# Minibinder substitutions against a DUF2007 domain-containing protein

The target is a DUF2007 domain-containing protein from Pseudomonadota.

Target sequence: MKRIYSEPNPIFIYQIKELLEEKGIASIIKNEHLSGGVGELPPTEVWPELWVVDKDDIAPAKRVVDEFMLSIKANPQTWKCIGCGEEIEGQFNICWSCGQESTSK

Starting binder: SPYAKMLLREGPLILWARLKAMGDKATEKEVDRRVDKMIRLIAKIEPMSDEEIERAMRIYKAVLKDWLRQMNQ

Structure prediction before any mutation:
């Protein structure tokens, strides 16, 4: 087994594991347990880790992770929601926080 | 809390990226399924009332379905 990814946000780890499974790549999560309180981010040494089981899957698994992380980062300009003041990613016309529609078109 | 707000901001980004990768296979039914799953996951990490869960599910579905309709134009 080889560790291919480590991330403090458990939502990313679970999503990447699901992506790997869709592509037939077996993986496990280590340090899945959150110590302390709910919502506390641990130090780097105890972050959740994603491990690929088969050595032949390491390179393809790394490509899946890299492509996914790039797809999230390709954000256009943001807009500010007039209803709640949040900065909203430009691909969205509706505020994820309060549901207010964008006034800029 | 700031951690709860971060989780709620990142959820739509993750689902948007997943739907974008599906291309023509992305449907409103798939949005409903993925939103329900994501909000339930967030609620396990940061406890949410039933009202907060229902509101978040409704808003996320509106956000992603609106984006999907634009993609299909």
């Amino acid at each position: 087994m080889k560790r291919i990814y480590s991330e403090p946000n458990p939502i990313f780890i679970y999503q990447i594991k699901e992506l790997l499974e869709e592509k037939g790549i077996a993986s496990i999560i280590k340090n899945e347990h959150l110590s302390g309180g709910v919502g506390e981010l641990p130090p780097t040494e105890v972050w959740p880790e994603l491990w690929v089981v088969d050595k032949d899957d390491i390179a393809p698994a790394k490509r899946v992770v890299d492509e996914f992380m790039l797809s999230i980062k390709a954000n256009p300009q943001t807009w500010k929601c007039i209803g709640c003041g949040e900065e909203i990613e430009g691909q969205f016309n509706i505020c994820w926080s309060c549901g207010q529609e964008s006034t800029s078109k | 809390s700031p951690y709860a707000k971060m989780l709620l901001r990142e959820g739509p980004l993750i689902l948007w990226a997943r739907l974008k990768a599906m291309g023509d296979k992305a449907t409103e039914k798939e949005v409903d399924r993925r939103v329900d799953k994501m909000i339930r996951l967030i609620a396990k990490i940061e406890p949410m009332s039933d009202e907060e869960i229902e509101r978040a599910m409704r808003i996320y579905k509106a956000v992603l379905k609106d984006w999907l309709r634009q993609m299909n134009q």

All structures and binding outcomes here are computed predictions, untested by experiment.

## p.Leu13Arg, p.Lys20Arg, p.Arg55Gln and p.Gln70Lys

In the starting binder, the first baseline, Leu13 rests against target Glu89 and Phe92. Lys20 and Arg55 hydrogen-bond to the target backbone at Ser71 and Ser97, and Gln70 to target Asn93.

The design ranks about level, so the baseline stays. Arg13 forms a salt bridge with Glu89 and Arg20 keeps the backbone bond, while the bonds from positions 55 and 70 disappear. Gains and losses may cancel.

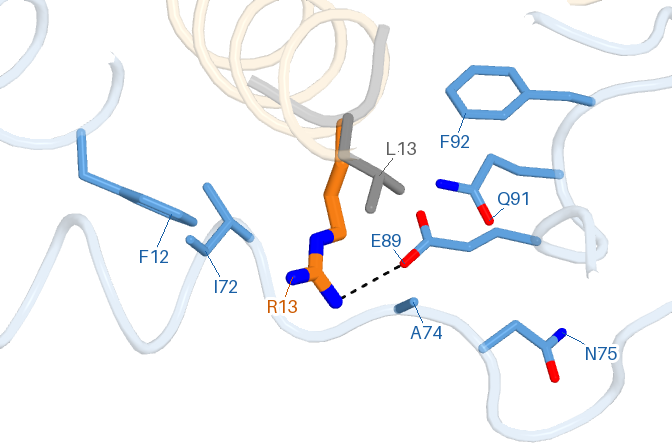
The p.Leu13Arg site near target Ile72, Glu89 and Phe92, with the old side chain gray, the new one orange and target residues blue. Each close-up shows one of several predicted models, with close polar atoms joined by dashes; the text follows the consensus of the predictions, so the two can differ.

## p.Ile59Val and p.Tyr60Leu

In the binder's third helix, Ile59 lies against target Trp96, Cys98 and Gly99, and Tyr60 only grazes Trp96.

Predicted binding is essentially unchanged, and neither substitution is kept. The shorter Val59 reaches only Trp96, and Leu60 makes no lasting contact. Covering the tryptophan may be what counts most here.

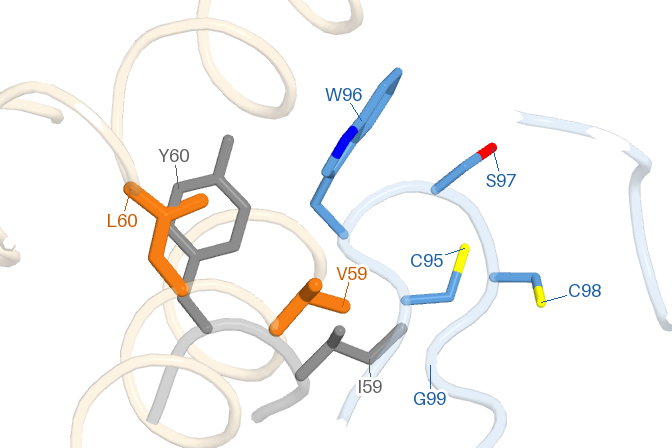
Substitutions p.Ile59Val and p.Tyr60Leu beside target Trp96, Cys98 and Gly99.

## p.Arg9Met, p.Arg18Glu, p.Lys20Ala and p.Glu46Lys

Binder Arg9 pairs with target Glu89 and leans on Trp96. Arg18 forms salt bridges with target Glu18 and Glu22 and also contacts Gln15, Leu19 and Phe68. Lys20 bonds to the target's Ser71 backbone, and loop residue Glu46 brushes target Gly39.

This design ranks far lower. Met9 retains only Trp96, the binder's new Glu18 retains only Gln15, and Ala20 and Lys46 lose touch. Removing salt bridges while placing an acid beside the target's glutamates is a likely cause.

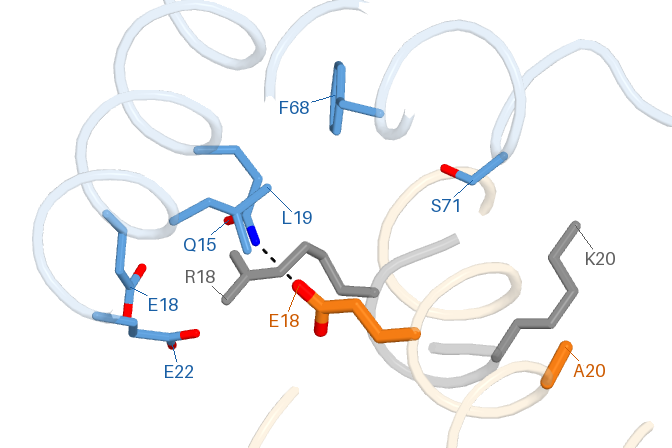
Substitutions p.Arg18Glu and p.Lys20Ala with target Glu18, Glu22 and Ser71.

## p.Leu7Gln, p.Glu10Leu, p.Ala17Val and p.Leu41Gln

On the binder's first helix, Leu7 touches target Ile11, Glu10 bonds to Asn9 and rests on Phe12, and Ala17 meets Phe68. Leu41, on the second helix, covers target Ile11 and Tyr14.

The design is predicted to bind better and becomes the baseline. Gln7 bonds to Asn9, Leu10 keeps Phe12, and Val17 extends to target Ser71 and Ile72. Gln41 preserves the leucine's packing and adds hydrogen bonds to target Gln15 and Glu18. Fuller packing, new bonds or removal of an acid could each contribute.

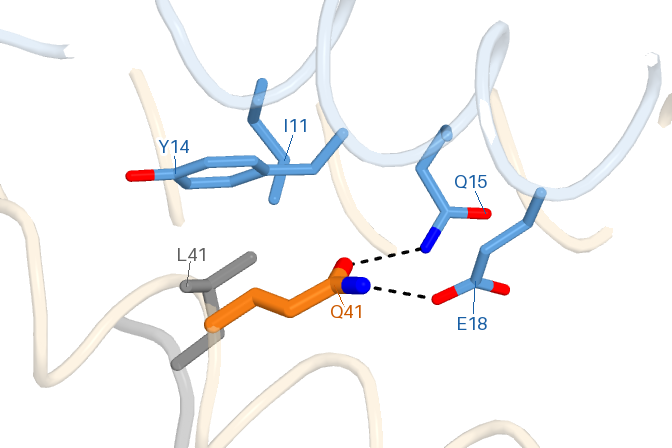
The p.Leu41Gln site facing target Ile11, Tyr14, Gln15 and Glu18.

## p.Lys5Tyr, p.Leu13Asn, p.Trp16Leu and p.Ile59Trp

Binder Lys5 pairs with target Glu86 and touches Trp96, Leu13 now contacts Ile72, and Trp16 spans Gln91 and Phe92. Ile59 sits on the target's Trp96 loop.

The ranking falls sharply. Tyr5 trades the salt bridge for a hydrogen bond, and binder Arg9 loses its pairing with target Glu89. Asn13 bonds to the target's Ile72 backbone, Asn75 and Gln91, while Leu16 and Trp59 keep their partners. The new bonds apparently cannot offset lost charge pairs or altered packing.

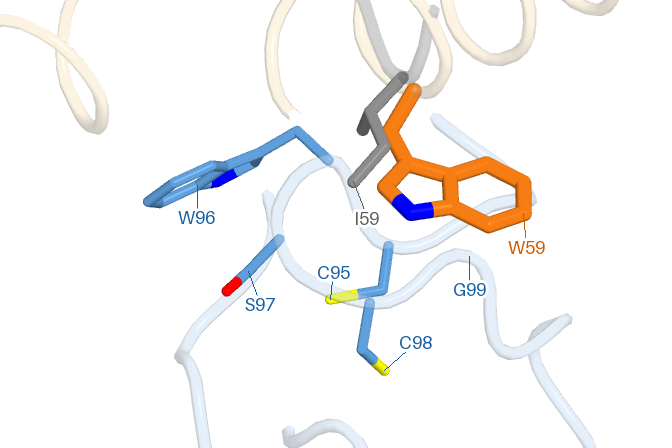
The p.Ile59Trp site against target Trp96, Cys98 and Gly99.

## p.Ile14Phe, p.Arg18Tyr, p.Arg55Leu and p.Leu64Ile

Binder Ile14 nestles among target Ile11, Phe12, Gln15, Phe68 and Ile72. Arg18 engages target Gln15, Glu18 and Glu22, Arg55 bonds to the Ser97 backbone, and Leu64 touches Phe92.

The design is predicted to bind worse. Phe14 and Ile64 keep the same neighbors, Leu55 loses contact, and Tyr18 replaces the salt bridges with packing and a hydrogen bond to Glu22. A neutral ring probably suits this acidic patch less well, though Phe14 could also crowd its pocket.

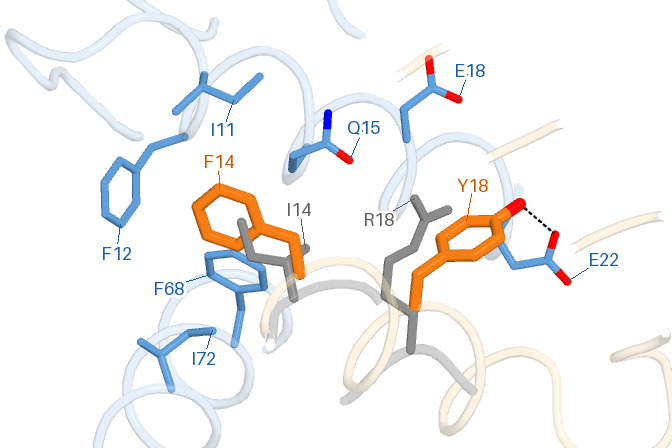
Substitutions p.Ile14Phe and p.Arg18Tyr near target Phe12, Glu18, Glu22 and Phe68.

## p.Leu13Gln and p.Trp67Thr

Binder Leu13 contacts target Ile72, and Trp67 lies against target Gln91.

The ranking hardly moves, leaving the baseline in place. Gln13 still touches Ile72 and bonds to its backbone and to Gln91, while Thr67 reaches Gln91 and target Phe92. Position 13 seems able to accommodate a long polar side chain, and the large ring at 67 may be dispensable.

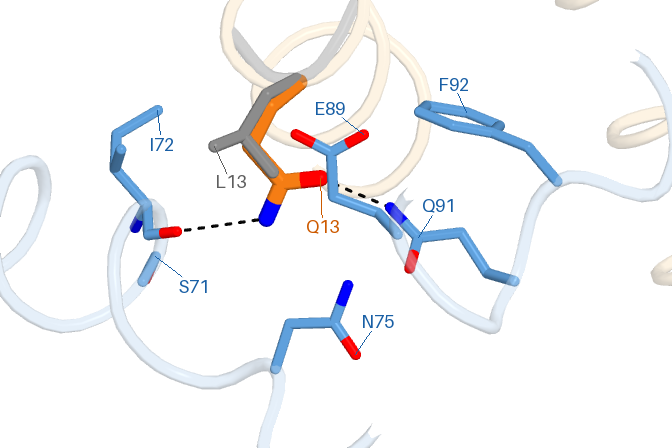
The p.Leu13Gln site between target Ile72, Glu89 and Gln91.

## p.Leu13Ala and p.Lys44Asn

Binder Leu13 rests on target Ile72, whereas Lys44 has no stable partner on the target.

This pair ranks lower. Ala13 only skims target Ile72, Glu89 and Phe92, and Asn44 remains out of contact. A methyl group probably underfills the site, although the lost charge at 44 could matter too.

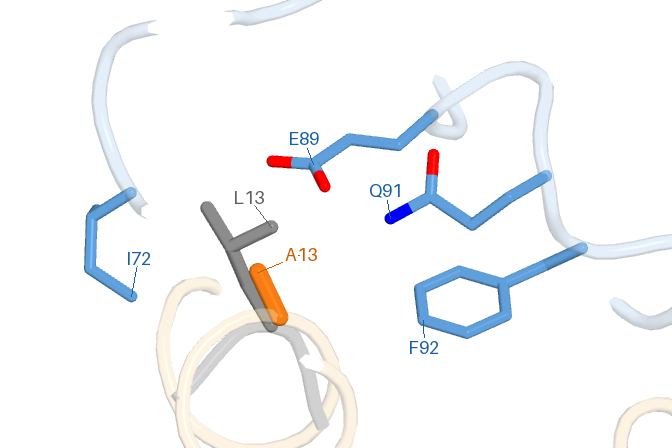
The p.Leu13Ala site with target Ile72, Glu89 and Phe92.

## p.Leu13Phe and p.Ile42Val

Binder Leu13 and Ile42 each touch a target isoleucine, Ile72 and Ile11 respectively.

Predicted binding is worse. Phe13 contacts Ile72 and target Glu89, and Val42 keeps Ile11. Nearby, binder Ile14 loses Ile72 and Val17 loses target Phe68, suggesting that the ring disturbs its neighbors' fit. The smaller valine may share the cost.

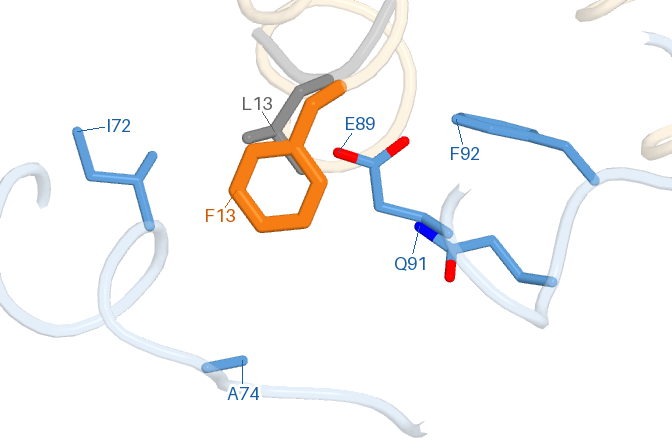
The p.Leu13Phe site beside target Ile72, Glu89 and Phe92.

## p.Gln7Lys and p.Leu64Met

Binder Gln7 hydrogen-bonds to target Asn9, and Leu64 meets target Phe92.

The design ranks below the baseline. Lys7 touches Asn9 without bonding, and Met64 stays on Phe92. A charge beside the target's hydrophobic Ile11 may be unwelcome, but the contacts offer no firm explanation.

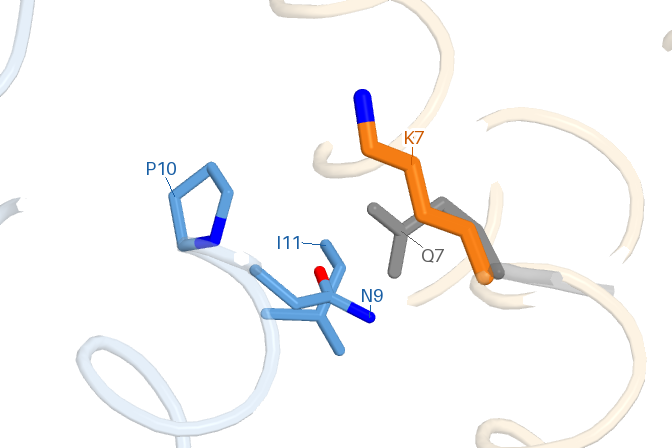
The p.Gln7Lys site near target Asn9, Pro10 and Ile11.

## p.Val17Ala and p.Gln41Leu

Both substitutions restore starting residues. Binder Val17 contacts target Phe68, Ser71 and Ile72, while Gln41 covers target Ile11 and Tyr14 and bonds to Gln15 and Glu18.

There is little change in rank, and the baseline keeps Val17 and Gln41. Ala17 reaches only Ser71, and Leu41 packs without the hydrogen bonds. The earlier gain therefore seems not to depend on these extra contacts, and may owe more to positions 7 and 10.

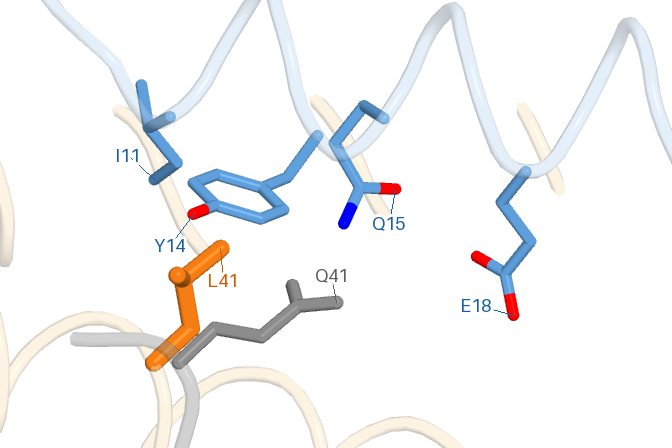
The p.Gln41Leu site facing target Ile11, Tyr14, Gln15 and Glu18.

## p.Leu10Phe, p.Gln41Phe, p.Ile59His and p.Gln70Phe

Binder Leu10 touches target Phe12, Gln41 sits by Ile11 and Tyr14, Ile59 covers the Trp96 loop, and Gln70 bonds to Asn93.

The design ranks far lower, and no reliable bound arrangement emerges, so new contacts cannot be assigned. Adding rings across so much of the interface may spoil the fit, but no single substitution can be blamed.

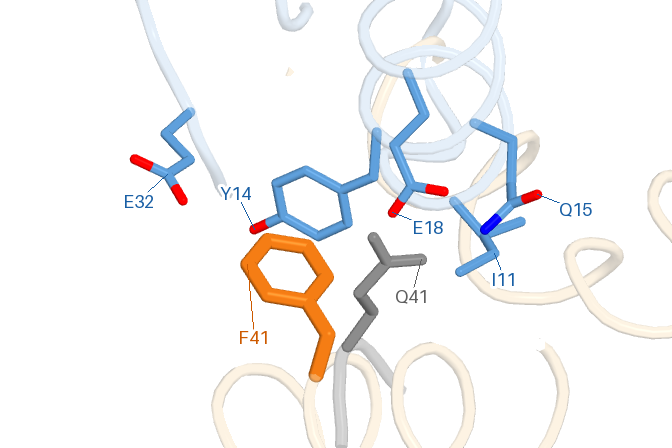
The p.Gln41Phe variant laid onto the baseline's pose, near target Ile11, Tyr14, Gln15 and Glu18.

## p.Leu10Ser and p.Leu13Ile

In the binder's first helix, Leu10 lies on target Phe12 and Leu13 on target Ile72.

This pair ranks higher and is carried forward. Ser10 keeps Phe12 and hydrogen-bonds to target Asn9, as the original glutamate did, but without a charge. Ile13 touches both Ile72 and target Glu89, and binder Arg9 gains a salt bridge to Glu86. A small polar group and a branched hydrophobic one may seat the helix better, though their effects are not separated.

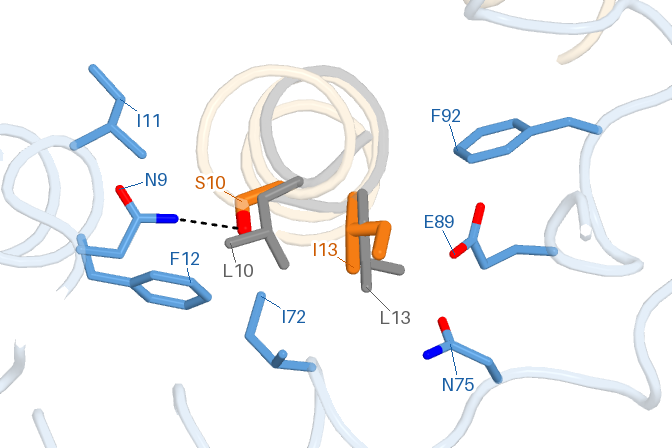
Substitutions p.Leu10Ser and p.Leu13Ile with target Asn9, Phe12, Ile72 and Glu89.

## p.Arg18Ala and p.Glu46Asp

Binder Arg18 bonds to target Gln15 and pairs with Glu18 and Glu22. Glu46, in a binder loop, has no persistent target contact.

The design is predicted to bind much worse. Ala18 scarcely reaches Gln15, the salt bridges vanish, and binder Met38 loses target Ile11 and Gln15. Since Asp46 is a conservative change that stays out of contact, losing the arginine is the probable cause.

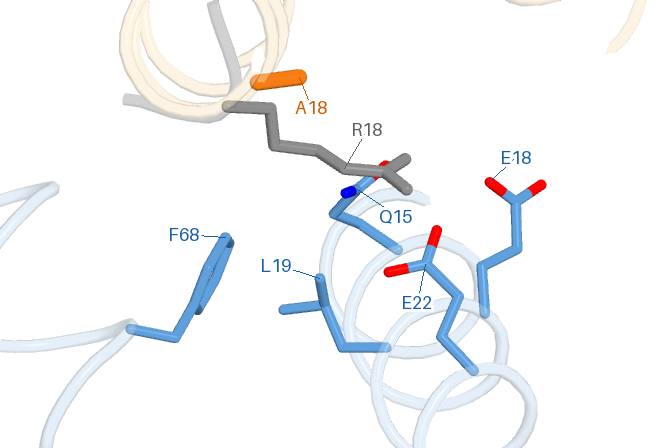
The p.Arg18Ala site opposite target Gln15, Glu18 and Glu22.

## p.Gln7Leu and p.Pro12Val

Binder Gln7 now lies against target Asn9 and Ile11 without a hydrogen bond. Pro12, within the first helix, touches target Phe92 and Trp96.

The design ranks higher and becomes the baseline. The restored Leu7 contacts Ile11, Val12 keeps both aromatic partners, and binder Leu8 regains Trp96. Leucine plausibly suits the nonpolar Ile11, and valine supplies the backbone NH that proline lacks, which may steady the helix.

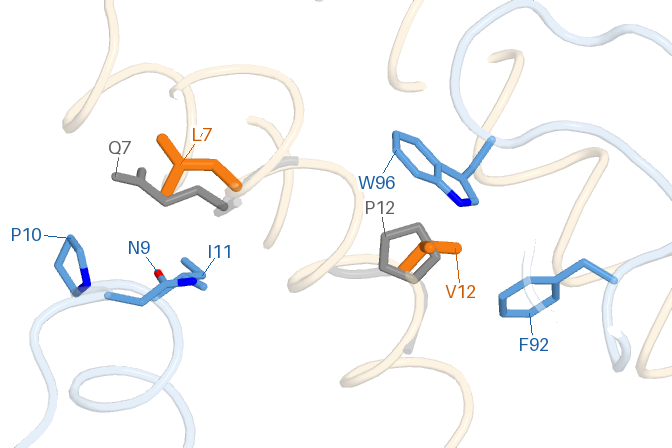
Substitutions p.Gln7Leu and p.Pro12Val near target Ile11, Phe92 and Trp96.

## p.Ile14Met, p.Gln41Leu, p.Arg55Asn and p.Asp66Glu

Binder Ile14 fills the pocket of target Ile11, Phe12, Gln15, Phe68 and Ile72. Gln41 covers target Ile11 and Tyr14 and bonds to Gln15, Arg55 bonds to the Ser97 backbone, and Asp66 touches Ile94.

Predicted binding is far worse. Met14 keeps only Gln15 and Phe68, Leu41 and Asn55 lose their hydrogen bonds, and Glu66 stays on Ile94. Earlier designs gave up those bonds without dropping in rank, which makes poorer packing at 14 the leading suspect.

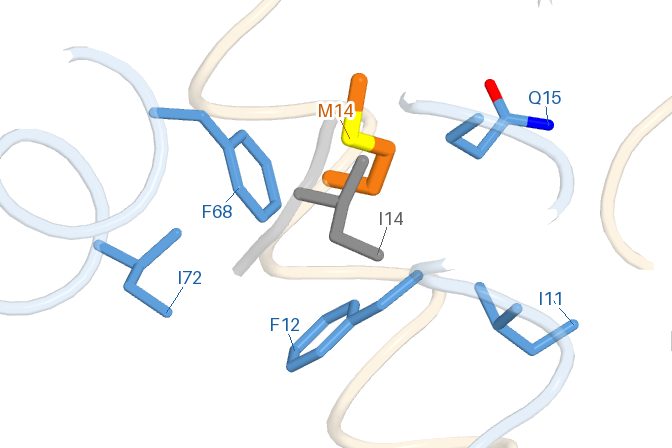
The p.Ile14Met site among target Ile11, Phe12, Gln15, Phe68 and Ile72.

## p.Leu8Ile, p.Arg9Lys, p.Arg18Gln and p.Ile59Leu

Binder Leu8, Arg9 and Ile59 all touch target Trp96. Arg9 also pairs with target Glu86 and Glu89 and bonds to the Glu87 backbone, Ile59 reaches Cys98 and Gly99, and Arg18 pairs with Glu22.

The design ranks far below the baseline. Ile8 and Lys9 keep Trp96, but Lys9 pairs only with Glu89. Gln18 bonds to target Gln15 without a salt bridge, and Leu59 retains only Cys98. Weaker charge pairing and less cover for Trp96 probably both contribute.

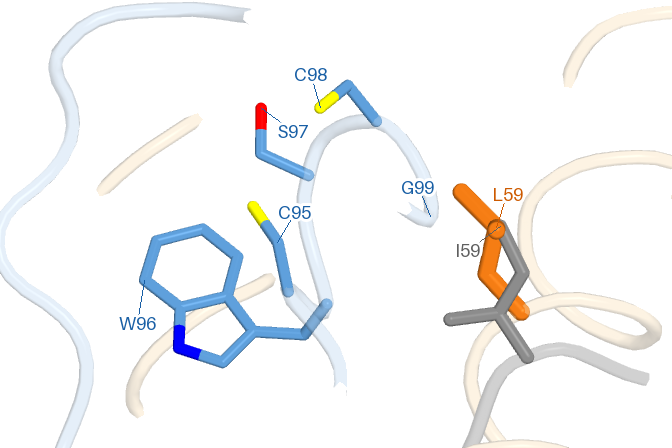
The p.Ile59Leu site beside target Trp96, Cys98 and Gly99.

## What the predictions favor

The best design is the baseline reached with p.Gln7Leu and p.Pro12Val, which ranks far higher than the start and has a confidently modeled interface. Its net substitutions are p.Glu10Ser, p.Pro12Val, p.Leu13Ile, p.Ala17Val and p.Leu41Gln.

Final binder: SPYAKMLLRSGVIILWVRLKAMGDKATEKEVDRRVDKMIRQIAKIEPMSDEEIERAMRIYKAVLKDWLRQMNQ

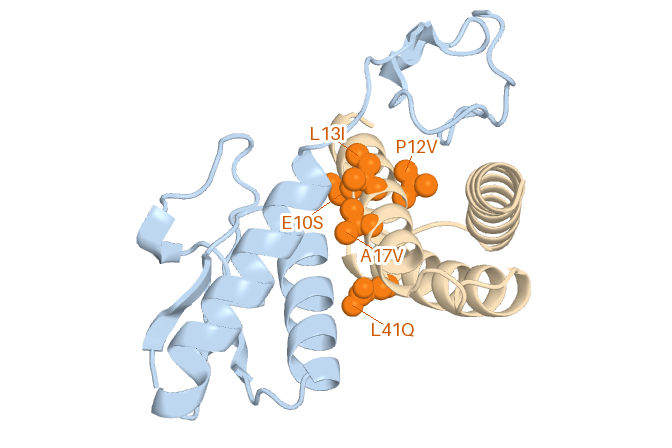
The whole final complex, with the target pale blue, the binder pale orange and side chains that differ from the start as orange spheres.

Because substitutions always come in groups, preferences at single positions are inferences. The predictions favor aliphatic side chains on two hydrophobic target patches. Binder Ile14 anchors the one formed by target Ile11, Phe12, Phe68 and Ile72, supported by Leu7, Ile13, Val17, Met38 and Ile42. Binder Leu8, Val12, Ile59 and Val63 cover the other, around target Phe92 and Trp96.

Beside these patches, the predictions favor arginine at binder position 18, facing target Glu18 and Glu22, and at position 9, facing Glu86 and Glu89. Every design that replaces either ranks lower. Serine suits position 10, next to target Asn9, while position 41 accepts glutamine or leucine and 59 tolerates valine.

The changes to avoid are removing those arginines, putting alanine or phenylalanine at 13, methionine or phenylalanine at 14, or leucine or a ring at 59, and adding several aromatic residues at once. Extra hydrogen bonds alone do not reliably improve predicted binding.